Side-chain replacements in a nanobody against a bacterial cupin protein

The starting design is a nanobody with this sequence: QVQLQESGGGLVQAGGSLRLSCAASGRTSSIAFSGWFRQAPGKEREFVATIFKSGGRTYYTDSVKGRFTISRDNAKNTVYLQMNSLKPDDTAVYYCAAVLLPSDGSSPQYPKYYWGQGTQVTVSS

It is modelled against a bacterial cupin type-2 domain-containing protein, represented by this sequence: MEVKNIETELKNAPIDKGASIKIAKLTGDDALSIFAAEVAPHSRLNPHYHTSGIETYQVYRGTGLMRIGRPDGETAVWTDELHVKTGDCFSIPEGSVHQIVNESDAPLMVIFSCPAAHLGNDRFFVKD

A model of the two together, with the target as the first chain:
């Protein structure tokens, strides 16, 4: 059984989805996996959604904005924003478009859990 | 591959109701979500409603909320759009659509829609 440390894995993680975002798988299986992500200052992920399964978030360090919407064909209709800080926990249900945004001068680190497919074939991007 | 066949369109007076059906065949187990779009003369195709297969979560465009209901019968591989309180502005060709999970495991991706042939809905004043 392998033990992984959040900060160690993020330090060594390759940049994903652009030069400013790191994601590391920490533990789990196909049904439930736990990941860490680090969003660099003044950076954001591409907006996307999943079709099956919940995605939970815990803010490990920093502050951020989670933009929430619904799919509208190839685009999204944005409906909510969650202003989040260290220690906050929230969920993104299936079918909900979401985009994590770091507008601060410090890294934003989150822990998220989901079915493994959310990082695979069950991830659908929307046009900005 | 999936094939989608709409039915239930027609002519109805304002205030009336219609129920559209979309029967799916082929690789129906791979459908991630289904939906309805519509296209009025001279306008672009617009989103109407979506239903997700796994959790049954639904979304609607604002102009139809409270009047239209999307639903699914899994035994028949059929998605429905119940349209109530119809207005002349609802006149359009209605298209059923579905998106499948990629079989090759690829990511990232944009959704690829499979479309039915459309059914005409005409709402007279």
């Amino acid at each position: 059984m392998e033990v992984k440390n959040i900060e160690t894995e993020l330090k060594n993680a390759p940049i994903d989805k652009g030069a400013s975002i790191k994601i590391a798988k920490l533990t789990g299986d196909d049904a439930l996996s736990i990941f860490a992500a680090e969003v660099a200052p003044h950076s954001r992920l591409n907006p996307h959604y999943h079709t099956s399964g919940i995605e939970t978030y815990q803010v490990y360090r920093g502050t951020g904005l989670m933009r929430i919407g619904r799919p509208d064909g190839e685009t999204a209709v944005w409906t909510d924003e969650l202003h989040v800080k260290t220690g906050d926990c929230f969920s993104i249900p299936e079918g909900s478009v979401h985009q994590i945004v770091n507008e601060s001068d410090a890294p934003l680190m989150v822990i998220f859990s989901c079915p493994a497919a959310h990082l695979g074939n069950d991830r659908f991007f929307v046009k900005d | 591959q999936v094939q989608l066949q709409e039915s239930g369109g027609g002519l109805v007076q304002a205030g009336g109701s219609l129920r559209l059906s979309c029967a799916a065949s082929g690789r129906t187990s791979s459908i991630a979500f289904s939906g309805w779009f519509r296209q009025a003369p001279g306008k672009e195709r617009e989103f109407v409603a979506t239903i997700f297969k796994s959790g049954g979560r639904t979304y609607y465009t604002d102009s139809v909320k409270g009047r239209f209901t999307i639903s699914r019968d899994n035994a028949k591989n059929t998605v429905y759009l119940q349209m109530n309180s119809l207005k002349p502005d609802d006149t359009a060709v209605y298209y059923c659509a579905a998106v499948l999970l990629p079989s090759d495991g690829s990511s990232p991706q944009y959704p690829k829609y499979y479309w039915g042939q459309g059914t005409q809905v005409t709402v007279s004043s």

Every structure and outcome here comes from calculation, with no measurement of binding. Residues are numbered consecutively along each chain, not by an antibody scheme.

The nanobody sits mostly on target loops. CDR1 and CDR2 cover the target from Tyr49 to Ser52, and CDR2 also reaches Pro93 to Ser96. The framework meets the target stretch from Arg70 to Gly73, while CDR3 follows the one from Gly120 to Lys127. Each variant is made from and compared with the reference, the best design so far, which at first is the starting design.

What does Y110L do in CDR3, where the tyrosine rests against target Phe125, Val126 and Lys127? The replacement is predicted to be tolerated, with no real change, and is not kept. Leucine still reaches Val126 and Lys127, though not Phe125, which suggests that a sizeable nonpolar side chain can stand in for the ring.

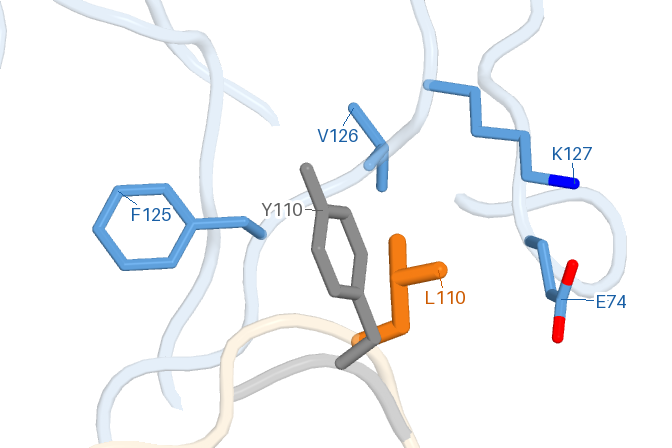
Y110L is shown with the old side chain in gray, the new one in orange, and target Glu74, Phe125, Val126 and Lys127 in blue. Only one of the repeated predictions is pictured each time, with dashes for its possible hydrogen bonds; the text follows the consensus of the predictions, so the two can differ.

How does F52H/G105Y fare, given that binder Phe52 lies against target Tyr49, Thr51 and Gly95, while Gly105 only grazes target Gly120 and Asn121? The calculation strongly disfavors the pair and cannot place the nanobody reliably. Histidine may be too polar for its patch, or tyrosine too bulky for the CDR3 loop, but the effects cannot be separated.

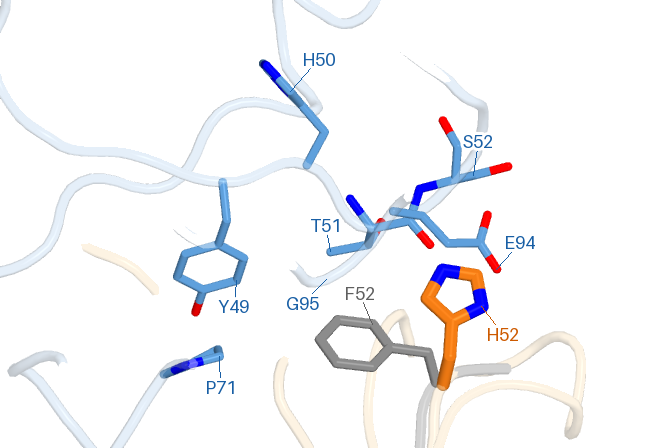
F52H is shown near target Tyr49, Thr51 and Gly95, with the variant laid onto the earlier design's pose.

Binder Ala32 in CDR1 touches target Thr51, so what follows from A32I? It is predicted to be very damaging. Isoleucine keeps Thr51 and reaches target Phe124, but binder Phe33, Val99 and Leu101 lose their contacts with target Thr51, Phe124 and Asp122, respectively. The larger, branched side chain probably crowds its neighbors.

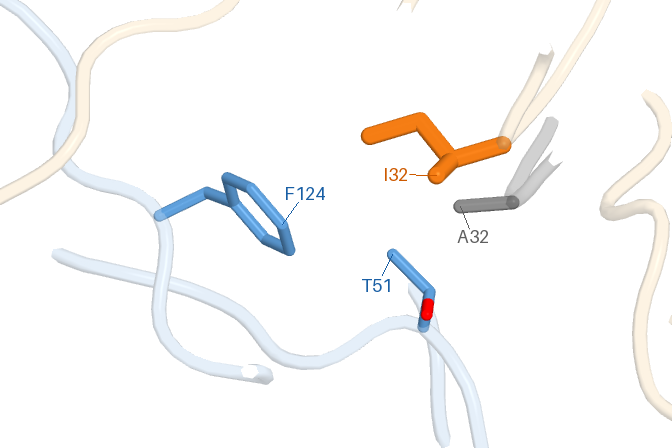
A32I appears beside target Thr51 and Phe124.

What happens when Y110K puts a positive charge where the ring meets target Phe125, Val126 and Lys127? This variant is disfavored by the calculation. Lysine leaves that segment and forms a salt bridge with target Glu74. Since leucine is tolerated here, nonpolar coverage of the segment seems worth more than the new charge pair.

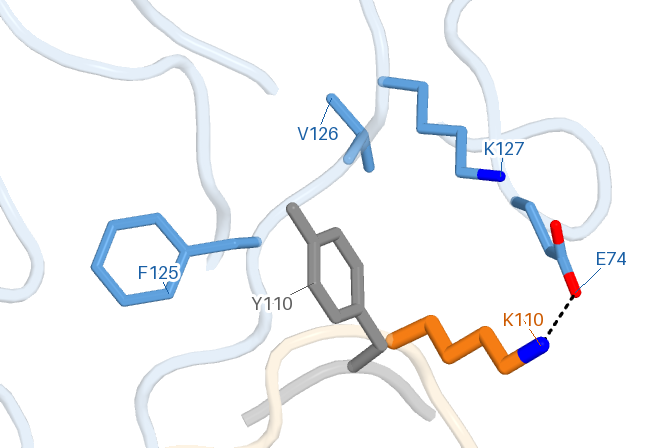
Y110K is drawn with target Glu74, Phe125, Val126 and Lys127.

What is the effect of Y113G, at a CDR3 tyrosine that lies on target Gly73 and hydrogen bonds to its backbone? The predicted damage is large, and no dependable binding arrangement emerges. A target glycine leaves its backbone open to a flat ring, and removing that ring probably costs an anchor while also loosening the base of CDR3.

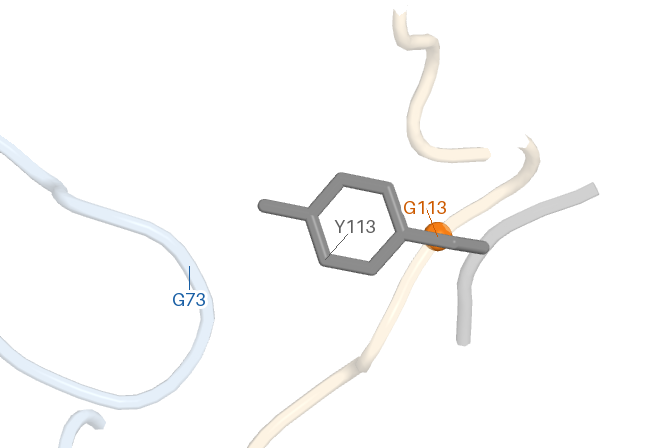
Y113G is shown next to target Gly73.

How does the design respond to F33L, where the CDR1 phenylalanine contacts target Tyr49 and Thr51? The calculation is indifferent, and the reference stays. Leucine holds on to Tyr49 and gives up Thr51, so a smaller hydrophobic group appears sufficient.

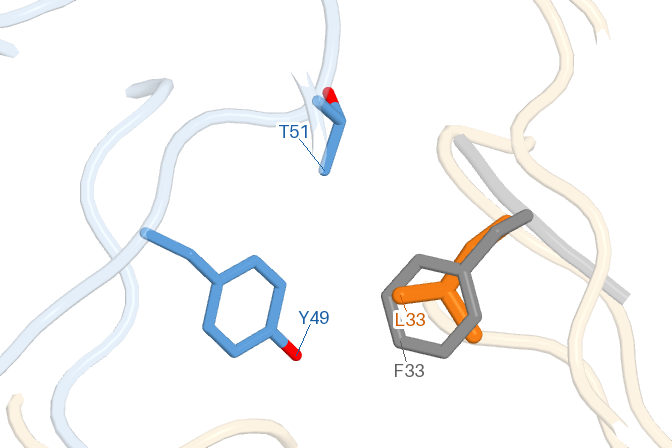
F33L appears with target Tyr49 and Thr51.

Binder Gln109 hydrogen bonds to the backbone of target Asn121 and Arg123, touches Phe124, and pairs its main chain with that of Phe125. What comes of Q109V/Y113Q, which also replaces the tyrosine on target Gly73? The variant is strongly disfavored, and its modelled placement is uncertain. Losing the tyrosine could be enough, judging from Y113G, so the cost of valine, whose side chain cannot hydrogen bond, is unknown.

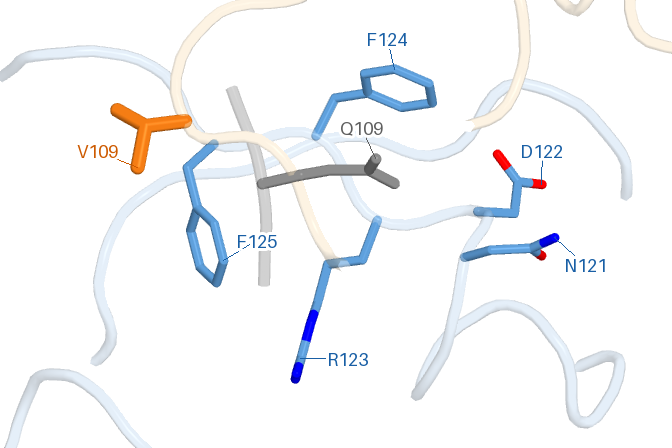
Q109V is shown along target Asn121 to Phe125.

What does P102W do at a CDR3 proline that touches target Asn121 and hydrogen bonds to it through the main chain? It is predicted to be damaging. Tryptophan retains Asn121 and adds a main-chain bond to it, contact with target Phe124 and a bond to the backbone of target Arg123. These contacts do not explain the result, though the loop may miss the rigidity of proline.

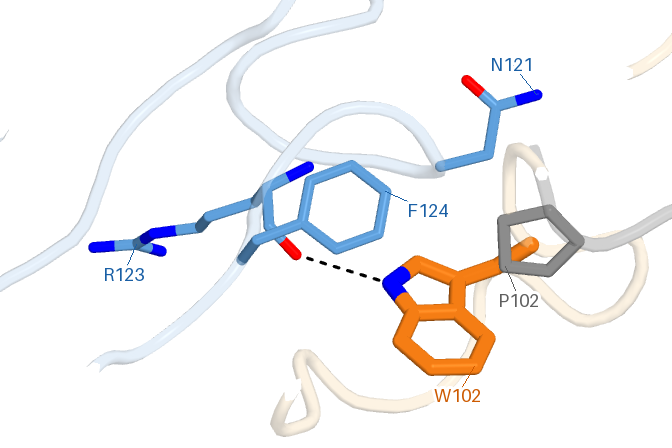
P102W is drawn with target Asn121, Arg123 and Phe124.

How does V99L/Y110H compare, changing both the valine on target Phe124 and the tyrosine along target Phe125 to Lys127? The calculation disfavors it. Leucine keeps Phe124, but histidine reaches only Lys127. CDR3 gains contacts with target Asn121 and Arg123, while the losses include the main-chain bond between binder Gln109 and target Phe125. The loop seems to shift, and either replacement could be responsible.

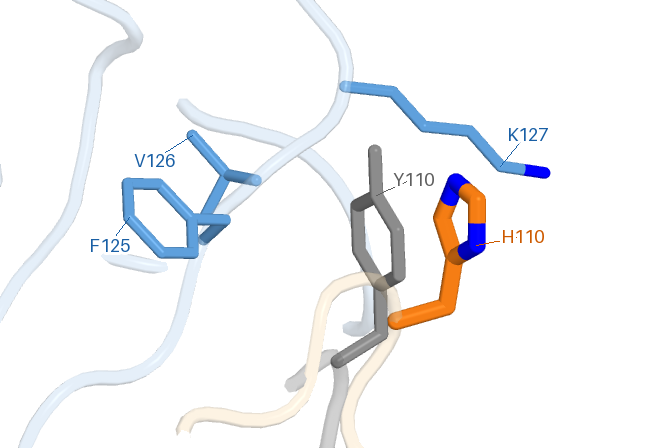
Y110H appears beside target Phe125, Val126 and Lys127.

What if the valine touching target Phe124 is changed alone, by V99K? The replacement is predicted to be severely damaging, leaving no trustworthy model of the complex. A long, charged side chain is probably hard to accommodate where a compact hydrophobic one meets an aromatic ring.

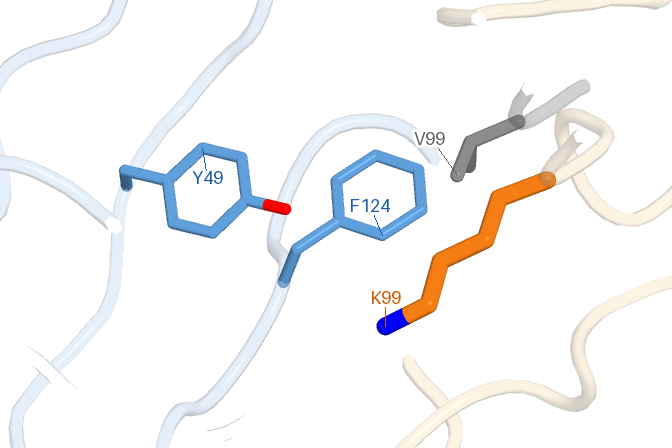
V99K is shown with target Tyr49 and Phe124.

Nearby, binder Leu101 leans on target Asp122 and Phe124, so how does L101T fare? It is disfavored by the calculation. Threonine touches only target Asn121, and binder Pro102 loses its backbone hydrogen bond to that residue. The shorter, more polar side chain apparently cannot cover Phe124 as leucine does.

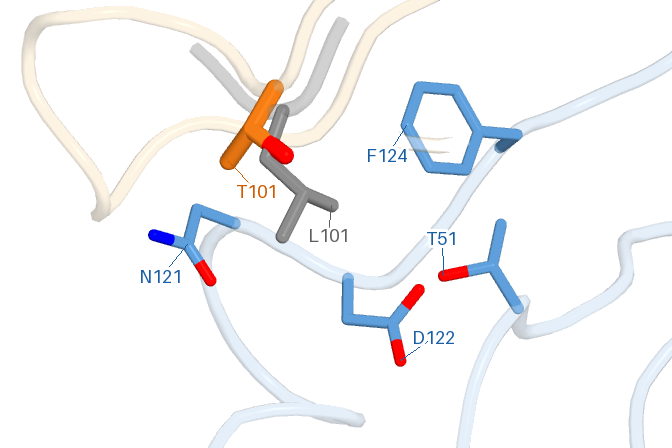
L101T is drawn with target Thr51, Asn121, Asp122 and Phe124.

What results from F33L/S107G, replacing the phenylalanine on target Tyr49 and Thr51 along with a CDR3 serine that hydrogen bonds to the backbone of target Gly120? The pair is predicted to be advantageous and becomes the reference. Leucine keeps Tyr49, glycine only brushes target Gly120 and Asn121, and binder Gln109 gains a main-chain pairing with target Arg123. Because F33L alone is neutral, the gain points to S107G, at least alongside the leucine. Glycine may let the loop settle more comfortably against the target backbone.

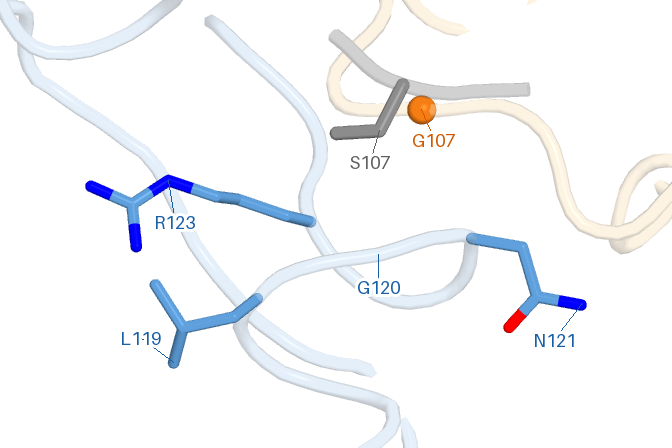
S107G appears near target Leu119, Gly120, Asn121 and Arg123.

Binder Gln109 now bonds to the backbone of target Asn121, Arg123 and Phe125 and touches Phe124, while binder Tyr113 still holds target Gly73. What does Q109Y/Y113A do? The calculation disfavors it heavily. The new tyrosine touches Asn121 and Phe124 but keeps only the bond to Phe125, and alanine makes no lasting contact. Binder Leu33, Phe37 and Arg57 also lose contact with target Tyr49, Gly73 and Glu94, respectively. Removal of the Tyr113 anchor is a plausible cause, though this pair does not isolate it.

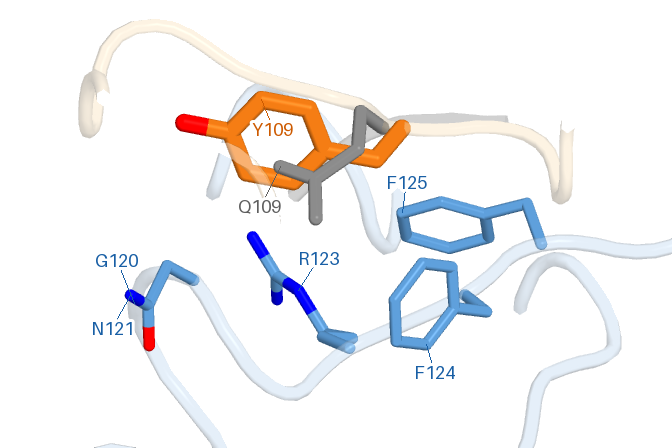
Q109Y is shown with target Asn121, Arg123, Phe124 and Phe125.

How does G55S/S106G turn out, when the backbone of binder Gly55 bonds to target Glu94 and binder Ser106 skims target Gly120 and Asn121? It is predicted to be tolerated without benefit and is not carried forward. The new serine adds a hydrogen bond and close contact with Glu94, and the new glycine pairs with the Asn121 backbone. Binder Arg57 loses its contact with Glu94, so gains and losses may cancel.

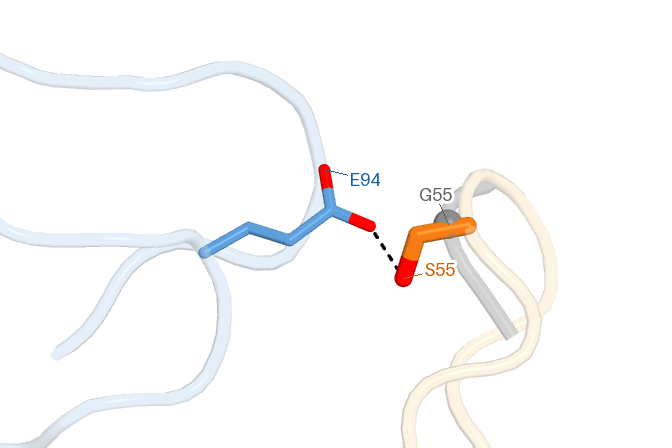
G55S is drawn beside target Glu94.

What about D104E, at a CDR3 aspartate with no persistent target contact? The calculation favors it, and it joins F33L/S107G in the reference. Glutamate lies near target Asp30, a pairing of like charges that cannot explain the gain. The benefit may come indirectly through loop shape: binder Pro102 now touches target Phe124, binder Ser106 pairs with the backbone of target Asn121, and binder Pro108 meets target Gly120. Binder Arg57 again loses target Glu94.

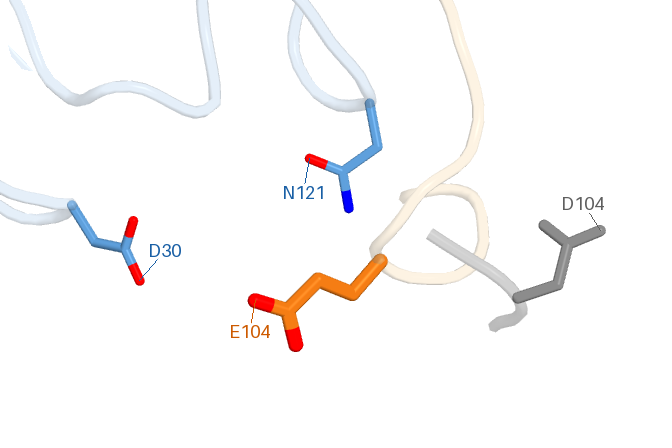
D104E is shown with target Asp30 and Asn121, with the old binder laid onto the new pose.

What follows from L101K/Y113S, with the leucine lying against target Asn121, Asp122 and Phe124 and the tyrosine against target Gly73? The pair is predicted to be highly damaging, and the nanobody finds no convincing position. Both sites have already suffered from single replacements, so a charge beside Phe124 and the missing ring may each contribute.

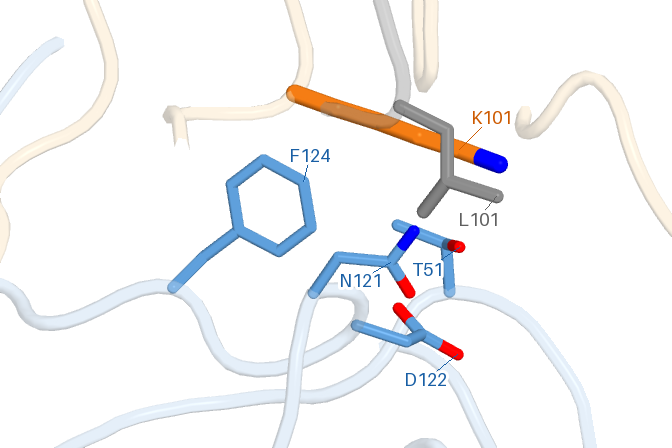
L101K appears with target Thr51, Asn121, Asp122 and Phe124.

How does R57L/Y110L fare, where the CDR2 arginine touches target Pro93 and the tyrosine spans target Phe125 to Lys127? It is disfavored by the calculation. Binder Leu110 keeps the tyrosine's contacts, but Leu57 moves to target Gly95. Binder Phe52 loses target Pro71, and binder Tyr59 and Tyr60 lose hydrogen bonds to target Ser96 and Arg70, respectively. R57L is the likelier cause, although Y110L is tested alone only in the starting design.

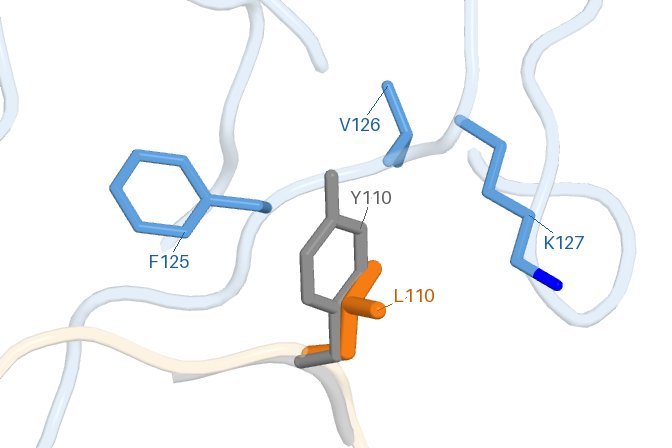
Y110L is drawn with target Phe125, Val126 and Lys127.

The best design overall carries F33L/S107G/D104E. The calculation favors it strongly over the start and models its interface with confidence.

Its sequence is: QVQLQESGGGLVQAGGSLRLSCAASGRTSSIALSGWFRQAPGKEREFVATIFKSGGRTYYTDSVKGRFTISRDNAKNTVYLQMNSLKPDDTAVYYCAAVLLPSEGSGPQYPKYYWGQGTQVTVSS

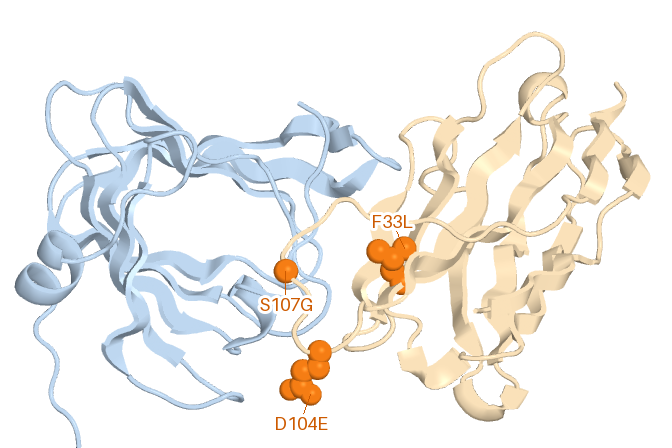
The whole final complex is shown with the target in pale blue, the binder in pale orange and the side chains that differ from the start as orange spheres.

The predictions favor a binder whose CDR3 follows the target from Gly120 to Lys127. Binder Val99, Leu101, Pro102 and Pro111 surround target Phe124 with modest nonpolar side chains, while binder Ser106 and Gln109 pair with the target backbone. Tyrosine is preferred at binder position 113, against target Gly73. Position 110 accepts tyrosine or leucine, position 33 accepts phenylalanine or leucine, and position 32 does better small. Glycine at 107 and glutamate at 104 are favored, probably for their effect on loop shape. Binder Phe52, Arg57 and Gln109 are worth retaining, though the evidence comes only from paired replacements.

The predictions argue against charged or polar replacements at binder positions 99 and 101, lysine at 110, added bulk at 32 or 102, and loss of the ring at 113. An added contact is no guarantee of better predicted binding, especially when it displaces neighbors that already fit.